# Side-chain preferences of a nanobody against a human MAM domain

The surface covered by the binder is a face of β-strands and its bordering loops, where aromatic and aliphatic side chains lie among arginines and glutamates. It belongs to a MAM domain of human MAM and LDL-receptor class A domain-containing protein 1. All structures and outcomes described here are computed predictions, untested by experiment.

Target sequence: QACGFEFDMCEWTSEASAGQISWMRTKAREIPAFESTPQQDQGGDDEGYYVWVGAKHGFTLNHLDSRAYLNSSVCHCLGKSCHLQFYYAMESSVLRVRLYNNKEEEIFWTYNISTHSQWVKADVLIPEDLKTFKIIFEGTLLSQRSFIALDHLWVYACGQ

Starting nanobody (VHH): QVQLVESGGGLVQAGGSLRLSCAASGRTSRIEYMAWFRRAPGKEREFVAAIDLDIGITYYTDSVKGRFTISRDHAKNTVSLQMNSLRPEDTAVYYCAAYLRNWSNFEFDPSWGQGTRVTVSA

The two are predicted to dock like this:
Amino acid sequence: QACGFEFDMCEWTSEASAGQISWMRTKAREIPAFESTPQQDQGGDDEGYYVWVGAKHGFTLNHLDSRAYLNSSVCHCLGKSCHLQFYYAMESSVLRVRLYNNKEEEIFWTYNISTHSQWVKADVLIPEDLKTFKIIFEGTLLSQRSFIALDHLWVYACGQ
Amino acid sequence: QVQLVESGGGLVQAGGSLRLSCAASGRTSRIEYMAWFRRAPGKEREFVAAIDLDIGITYYTDSVKGRFTISRDHAKNTVSLQMNSLRPEDTAVYYCAAYLRNWSNFEFDPSWGQGTRVTVSA
Repeated sequence: QACGFEFDMCEWTSEASAGQISWMRTKAREIPAFESTPQQDQGGDDEGYYVWVGAKHGFTLNHLDSRAYLNSSVCHCLGKSCHLQFYYAMESSVLRVRLYNNKEEEIFWTYNISTHSQWVKADVLIPEDLKTFKIIFEGTLLSQRSFIALDHLWVYACGQ
Repeated sequence: QVQLVESGGGLVQAGGSLRLSCAASGRTSRIEYMAWFRRAPGKEREFVAAIDLDIGITYYTDSVKGRFTISRDHAKNTVSLQMNSLRPEDTAVYYCAAYLRNWSNFEFDPSWGQGTRVTVSA
């Protein structure tokens, strides 16, 4: 089931280190006015919602805590083609998509190129040998005008 | 468990240079950041520099920008702090820290070294 954030956070939970910044579900037209921040959700609706993390008014770049985490519930791949699909928009930031399974082995993908207010689709193939895992969207802000926005998160061919 | 051992401290005249090293051992694959802090006599420990081991970006306190460089040697699990243009106010015990994220609750669980003394004479 895709999450468009129209009603709630679906299965996703937001975590922040030391309470600095966190992923927040927000109506598109209510996002703070940065030049690059999307003013419409992925579907072009300014009354639509998406989740974002960004520099707030008065934000000062902290040496160790400019990261936020958005976690899935526990997933299991149901077949050969377990995918994570999502849309993102970003500026001056790093987005990592991590798979966590309680082992020290780390699998992740990195997105760090400005989208200039455009929504970009991503499709991540999850390795078939992972039986139980969580997906973690890790956002890292690099400046006072940084943000990352996510919409339409979908993990298909995965069960809980 | 991560263990950290600092080295490279000593006595140097103002304007000189020193290179501090911190060797990490144990479960080093879980370290997200390594950092240097310092404590001057009569003062609280303060942040100096950090390096994000995942994305490679570096952070510095304002007073050391342009003079200090933090770097990592992947082959040796060593983080170094190159300190140039040293000033008497840089005199302190320098501590290495490793920040391990607990993925169960997303908090940092830091480990600290014993410290290495740097004295900068006028």

Numbering runs sequentially along each chain and follows no antibody scheme. All substitutions lie in the binder's complementarity-determining regions (CDRs), and each round is compared with the baseline, the best design so far.

1. The substitutions p.Ser29Gly/p.Ala50Met alter CDR1 and CDR2 of the starting design, which has no reliable pose from which to read contacts. The modelled interface remains equally poor, and neither is kept. The variant cannot be placed with confidence either, so little can be inferred about these positions.

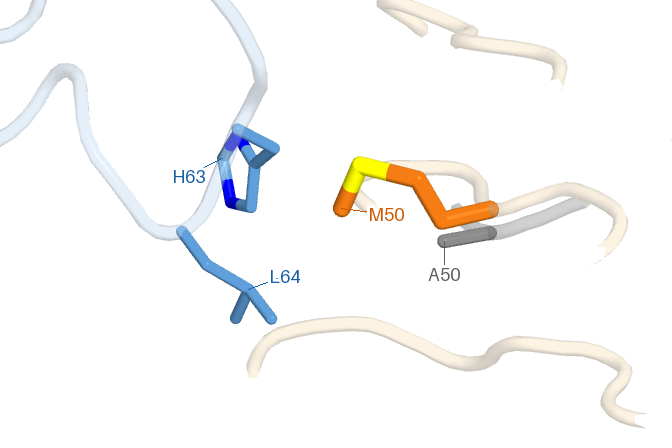
The p.Ala50Met site is shown with target His63 and Leu64, with the old side chain gray, the new one orange and target residues blue. Dashes in these pictures mark polar contacts in a single prediction; the text counts only contacts that most of the models share.

2. In CDR3, p.Arg101Leu/p.Trp103Leu/p.Ser104Glu replaces three residues whose contacts are likewise undefined. The modelled interface improves, and this variant becomes the baseline. Leu101 rests against target Tyr69 and Arg98, and Leu103 against target Tyr100, Glu106 and Ile136, while binder Glu104 grazes target Tyr100. The leucines plausibly suit these rings and aliphatic surfaces, and removing Arg101 may avoid repulsion from target Arg98, although the individual effects are not separated.

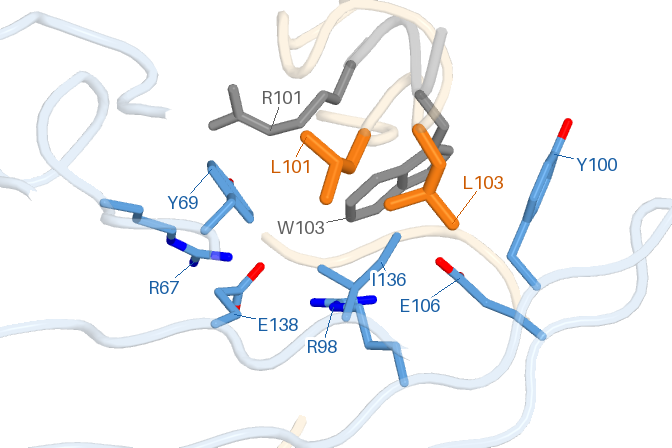
The p.Arg101Leu/p.Trp103Leu sites appear with target Tyr69, Arg98, Tyr100, Glu106 and Ile136.

3. This round tests p.Ile57Tyr/p.Tyr59Asn/p.Phe106Tyr. In CDR2, Ile57 contacts target Leu142 and Tyr59 target His63; in CDR3, Phe106 lies against target Glu15, Tyr69, Asn71 and Ile136. Predicted affinity falls, and the baseline stands. No dependable pose remains, perhaps because three packing residues change size or polarity at once.

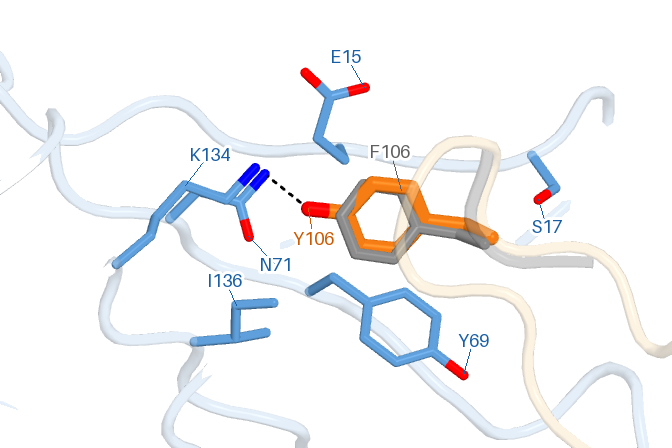
The p.Phe106Tyr site is drawn with target Glu15, Tyr69, Asn71 and Ile136.

4. The set p.Asp52Asn/p.Ile57Trp/p.Phe106His changes the same packing residues at 57 and 106, together with CDR2 Asp52, which forms a salt bridge with target Arg96. It is predicted to be damaging and is discarded. The binder's placement again becomes uncertain. Neutralizing the aspartate, enlarging residue 57 or making residue 106 more polar could each contribute.

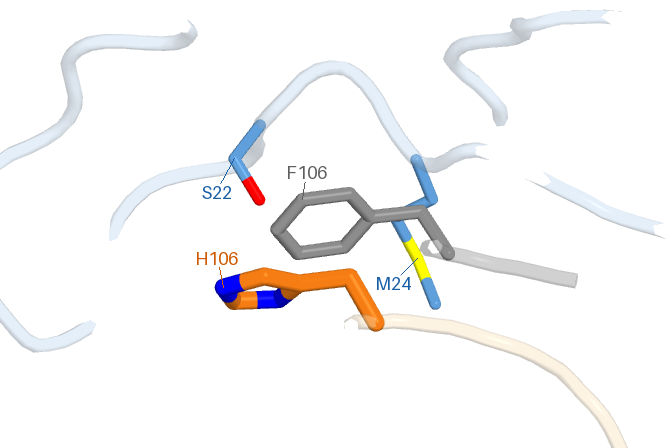
The p.Phe106His site appears with target Ser22 and Met24, with the old binder superimposed on the new pose.

5. Within CDR3, p.Tyr99Leu/p.Leu100Phe/p.Asn102Thr replaces a tyrosine lying against target Leu64 and two residues without persistent target contacts. The combination is expected to enhance affinity and is carried forward. Leu99 only brushes target Leu64, and Phe100 and Thr102 find no steady partner. Elsewhere, hydrogen bonds form between binder Arg30 and the target Glu104 backbone, and between the binder Phe106 backbone and target Arg67. Binder Glu32 no longer approaches the like-charged target Glu138, while binder Tyr33 loses target Arg67. The benefit may therefore be indirect, arising from how the loops settle.

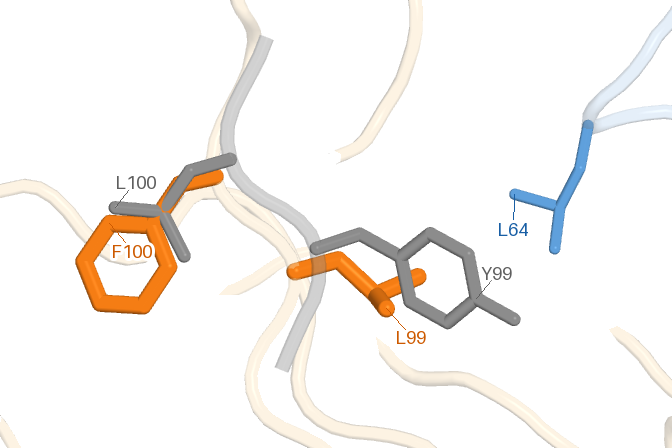
The p.Tyr99Leu/p.Leu100Phe sites are shown with target Leu64.

6. The single substitution p.Asp54Phe replaces a CDR2 residue that forms a salt bridge with target Arg96, hydrogen-bonds to target Thr110 and touches target Phe108. It is predicted to be tolerated but brings no gain, so Asp54 stays. Phe54 keeps only the contact with target Phe108, and some contacts elsewhere lapse. Binder Glu32, however, now pairs with target Arg96, which may compensate for the lost bridge.

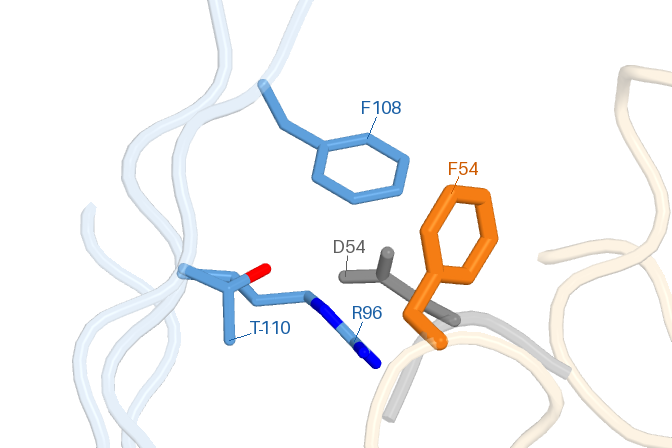
The p.Asp54Phe site is drawn with target Arg96, Phe108 and Thr110.

7. Three hydrophobic CDR3 residues change in p.Leu103Tyr/p.Phe106Lys/p.Phe108Gln. Leu103 and Phe106 cover the target patch around Tyr69, Tyr100 and Ile136, and binder Phe108 leans on target Arg67. The modelled interface deteriorates severely, and the set is rejected. The variant has no credible pose. A likely reason is that polar groups replace hydrophobic packing, with a lysine added near an already arginine-rich surface.

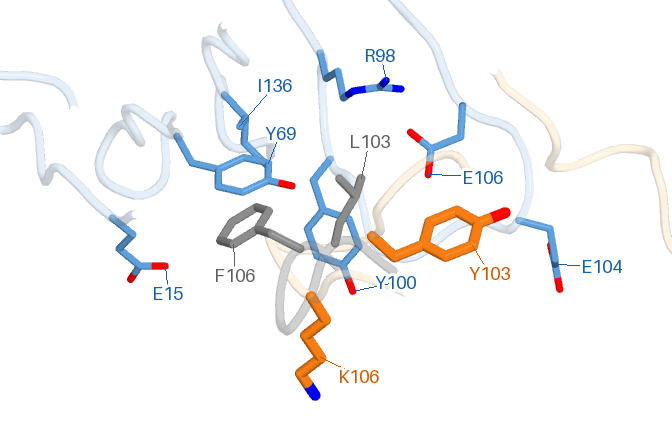
The p.Leu103Tyr/p.Phe106Lys sites appear with target Glu15, Tyr69, Arg98, Tyr100 and Ile136.

8. In CDR1, p.Arg30Lys replaces an arginine that lies along target Glu104, Glu105 and Glu106 and hydrogen-bonds to the backbone of the first. Predicted affinity rises slightly, and Lys30 enters the baseline. The lysine preserves a positive charge beside this acidic loop but makes only glancing contact with target Glu106. The contacts do not explain the small gain.

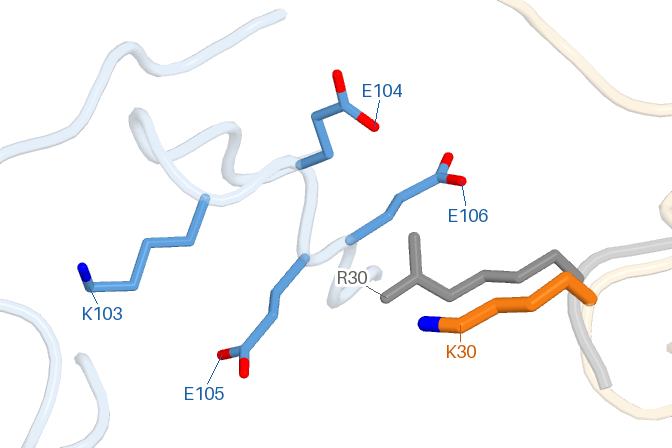
The p.Arg30Lys site is shown with target Lys103, Glu104, Glu105 and Glu106.

9. The set p.Ser29Phe/p.Lys30Arg/p.Glu104Asp spans CDR1 and CDR3. Ser29 has no steady partner, Lys30 grazes target Glu106, and binder Glu104 both touches and hydrogen-bonds to target Tyr100. The change is predicted to be harmful and is not kept. Phe29 stays unengaged, Arg30 bonds to the target Glu106 backbone and meets target Ile107, and Asp104 keeps the hydrogen bond without the packing. CDR2 also loses packing against target Phe108 and Thr110, which may contribute to the decline.

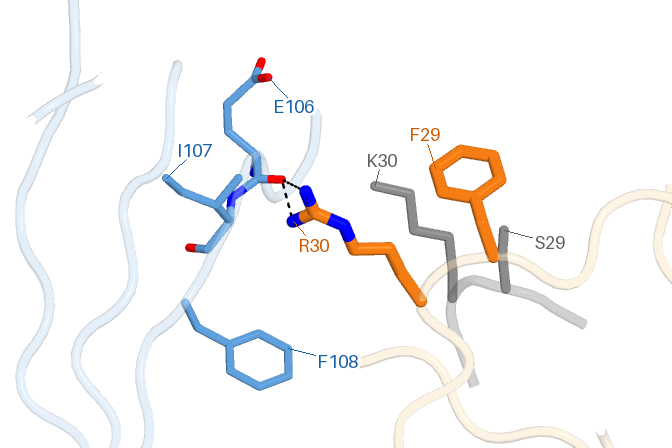
The p.Ser29Phe/p.Lys30Arg sites are drawn with target Glu106, Ile107 and Phe108.

10. This round applies p.Asp54Asn/p.Ile55Glu/p.Phe106Tyr. Asp54 pairs with target Arg96, Ile55 covers target Val94 and Thr110, and Phe106 occupies the patch around target Tyr69. The combination is expected to reduce affinity, so the baseline is retained. Tyr106 preserves most of the packing and hydrogen-bonds to target Asn71, whereas Asn54 loses target Arg96 and Thr110, and Glu55 loses target Val94. Since Asp54 is replaceable in round 6, the added polarity at 55 or 106 seems the likelier cause.

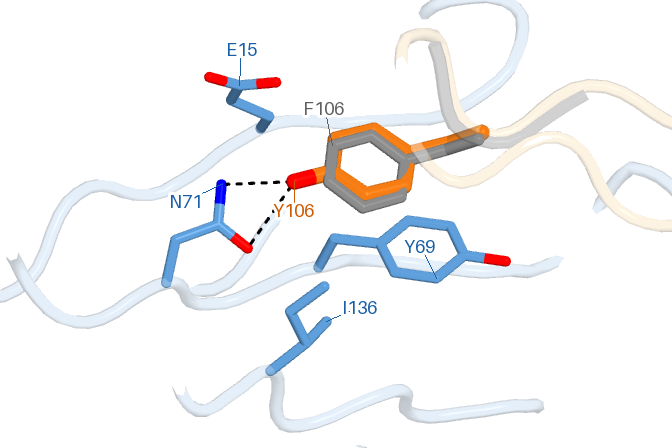
The p.Phe106Tyr site appears with target Glu15, Tyr69, Asn71 and Ile136.

11. In p.Ile55Val/p.Glu104Asp/p.Glu107Lys, the isoleucine on target Val94 and Thr110 and the glutamate on target Tyr100 are shortened, and an unengaged CDR3 charge is reversed. The set is predicted to be harmless, without benefit, and is not adopted. Val55 lightly touches target Arg96, Thr110 and Asn112, Asp104 retains its hydrogen bond, and Lys107 has no steady partner. Renewed contact between binder Tyr33 and target Arg67 may offset the lighter packing.

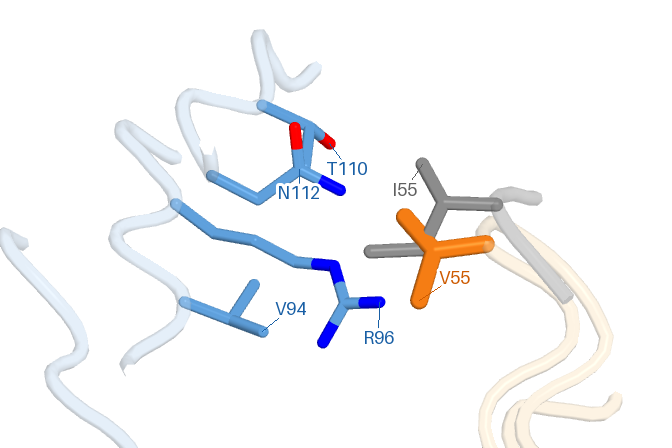
The p.Ile55Val site is shown with target Val94, Arg96, Thr110 and Asn112.

12. Within CDR2, p.Ile55Glu/p.Ile57Leu/p.Tyr59Ser changes the isoleucines covering target Val94, Thr110 and Leu142 and the tyrosine against target His63. Predicted affinity falls sharply, and the baseline stands. The binder can no longer be placed reliably. Putting a charge at a hydrophobic contact while removing an aromatic ring plausibly undermines this loop's packing.

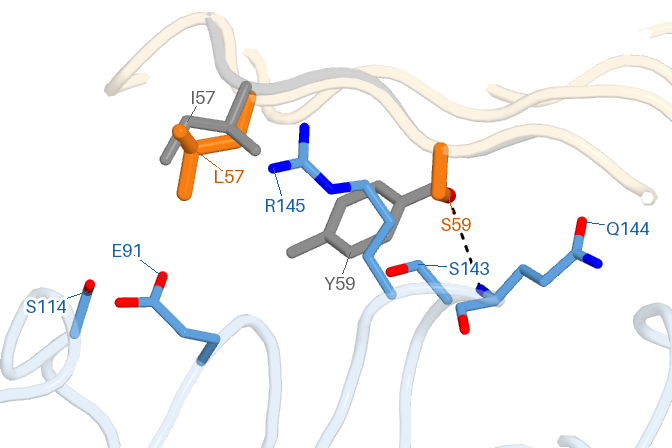
The p.Ile57Leu/p.Tyr59Ser sites appear with target Glu91, Ser114, Ser143, Gln144 and Arg145, with the old binder superimposed on the new pose.

13. The pair p.Lys30Gly/p.Ile57Val trims the CDR1 residue that skims target Glu106 and the CDR2 residue resting on target Leu142. The modelled interface deteriorates, and neither substitution is kept. Both contacts persist, and binder Arg27 gains a salt bridge with target Glu104, but CDR2 loses packing against target Phe108 and Thr110. That loss, also seen in round 9, may matter, as may the flexibility of glycine.

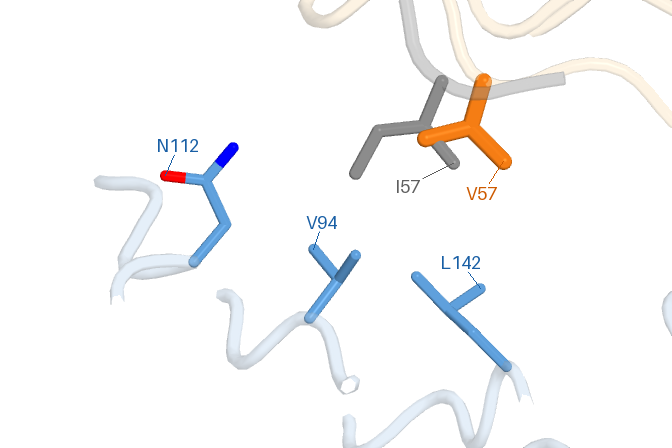
The p.Ile57Val site is drawn with target Val94, Asn112 and Leu142.

14. In CDR1, p.Glu32Asp/p.Tyr33Glu replaces a glutamate that pairs with target Arg98 near target Glu106, and a tyrosine lying against target Leu64. The pair is predicted to be strongly advantageous and joins the baseline. Asp32 keeps both the salt bridge and its like-charged neighbour. Glu33 gains a salt bridge with target Arg67 and a hydrogen bond to target His63, while CDR2 adds packing against target Leu61, Val94 and Arg96. The new charge pair is a plausible explanation, although neither substitution is tested alone.

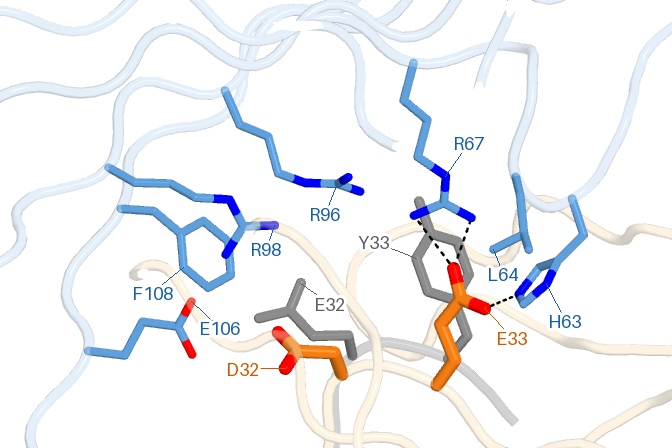
The p.Glu32Asp/p.Tyr33Glu sites are shown with target His63, Leu64, Arg67, Arg98 and Glu106.

15. The set p.Lys30Arg/p.Glu33Tyr/p.Asn105Phe alters CDR1 and CDR3. In this baseline, Lys30 bonds to the target Glu104 backbone and touches target Glu105, Glu33 engages target His63 and Arg67, and Asn105 has no persistent contact. The set is expected to reduce affinity greatly and is rejected. No trustworthy pose survives. Losing the Glu33 salt bridge would fit round 14, though the other substitutions may contribute.

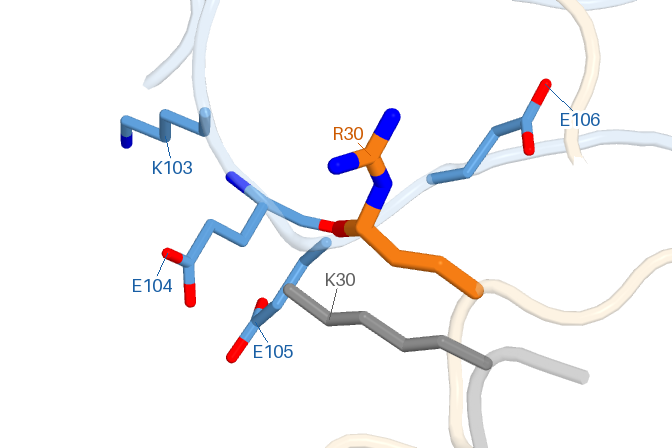
The p.Lys30Arg site appears with target Lys103, Glu104, Glu105 and Glu106.

The best design overall is that of round 14, whose interface is confidently modelled and whose predicted affinity is far above that of the start. It carries p.Arg30Lys/p.Glu32Asp/p.Tyr33Glu in CDR1 and p.Tyr99Leu/p.Leu100Phe/p.Arg101Leu/p.Asn102Thr/p.Trp103Leu/p.Ser104Glu in CDR3.

Final sequence: QVQLVESGGGLVQAGGSLRLSCAASGRTSKIDEMAWFRRAPGKEREFVAAIDLDIGITYYTDSVKGRFTISRDHAKNTVSLQMNSLRPEDTAVYYCAALFLTLENFEFDPSWGQGTRVTVSA

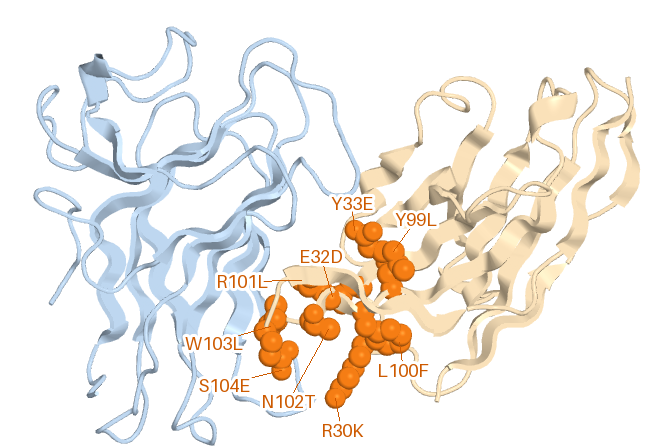
The whole final complex shows the target in pale blue and the binder in pale orange, with side chains that differ from the start as orange spheres.

The predictions favor a binder that meets the target's arginines with acidic side chains: Asp32 for target Arg98, Glu33 for target Arg67, and Asp52 and Asp54 for target Arg96, although position 54 also accepts phenylalanine. Beside the target's acidic loop, lysine is slightly preferred to arginine at binder position 30, and either glutamate or aspartate at binder position 104 can hydrogen-bond to target Tyr100.

Around these charges, the models favor hydrophobic packing. In CDR3, Leu101, Leu103 and Phe106 cover the target strands bearing Tyr69, Arg98, Tyr100 and Ile136. In CDR2, Ile55 and Ile57 cover target Val94, Thr110 and Leu142, while the binder's aromatic Phe47, Tyr59 and Phe108 gather around target His63. The predictions argue against more polar residues at binder position 106, glutamate at 55, large aromatics at 57 and removal of the acids at 33 or 52, with the caution that each of these is tested only alongside other substitutions.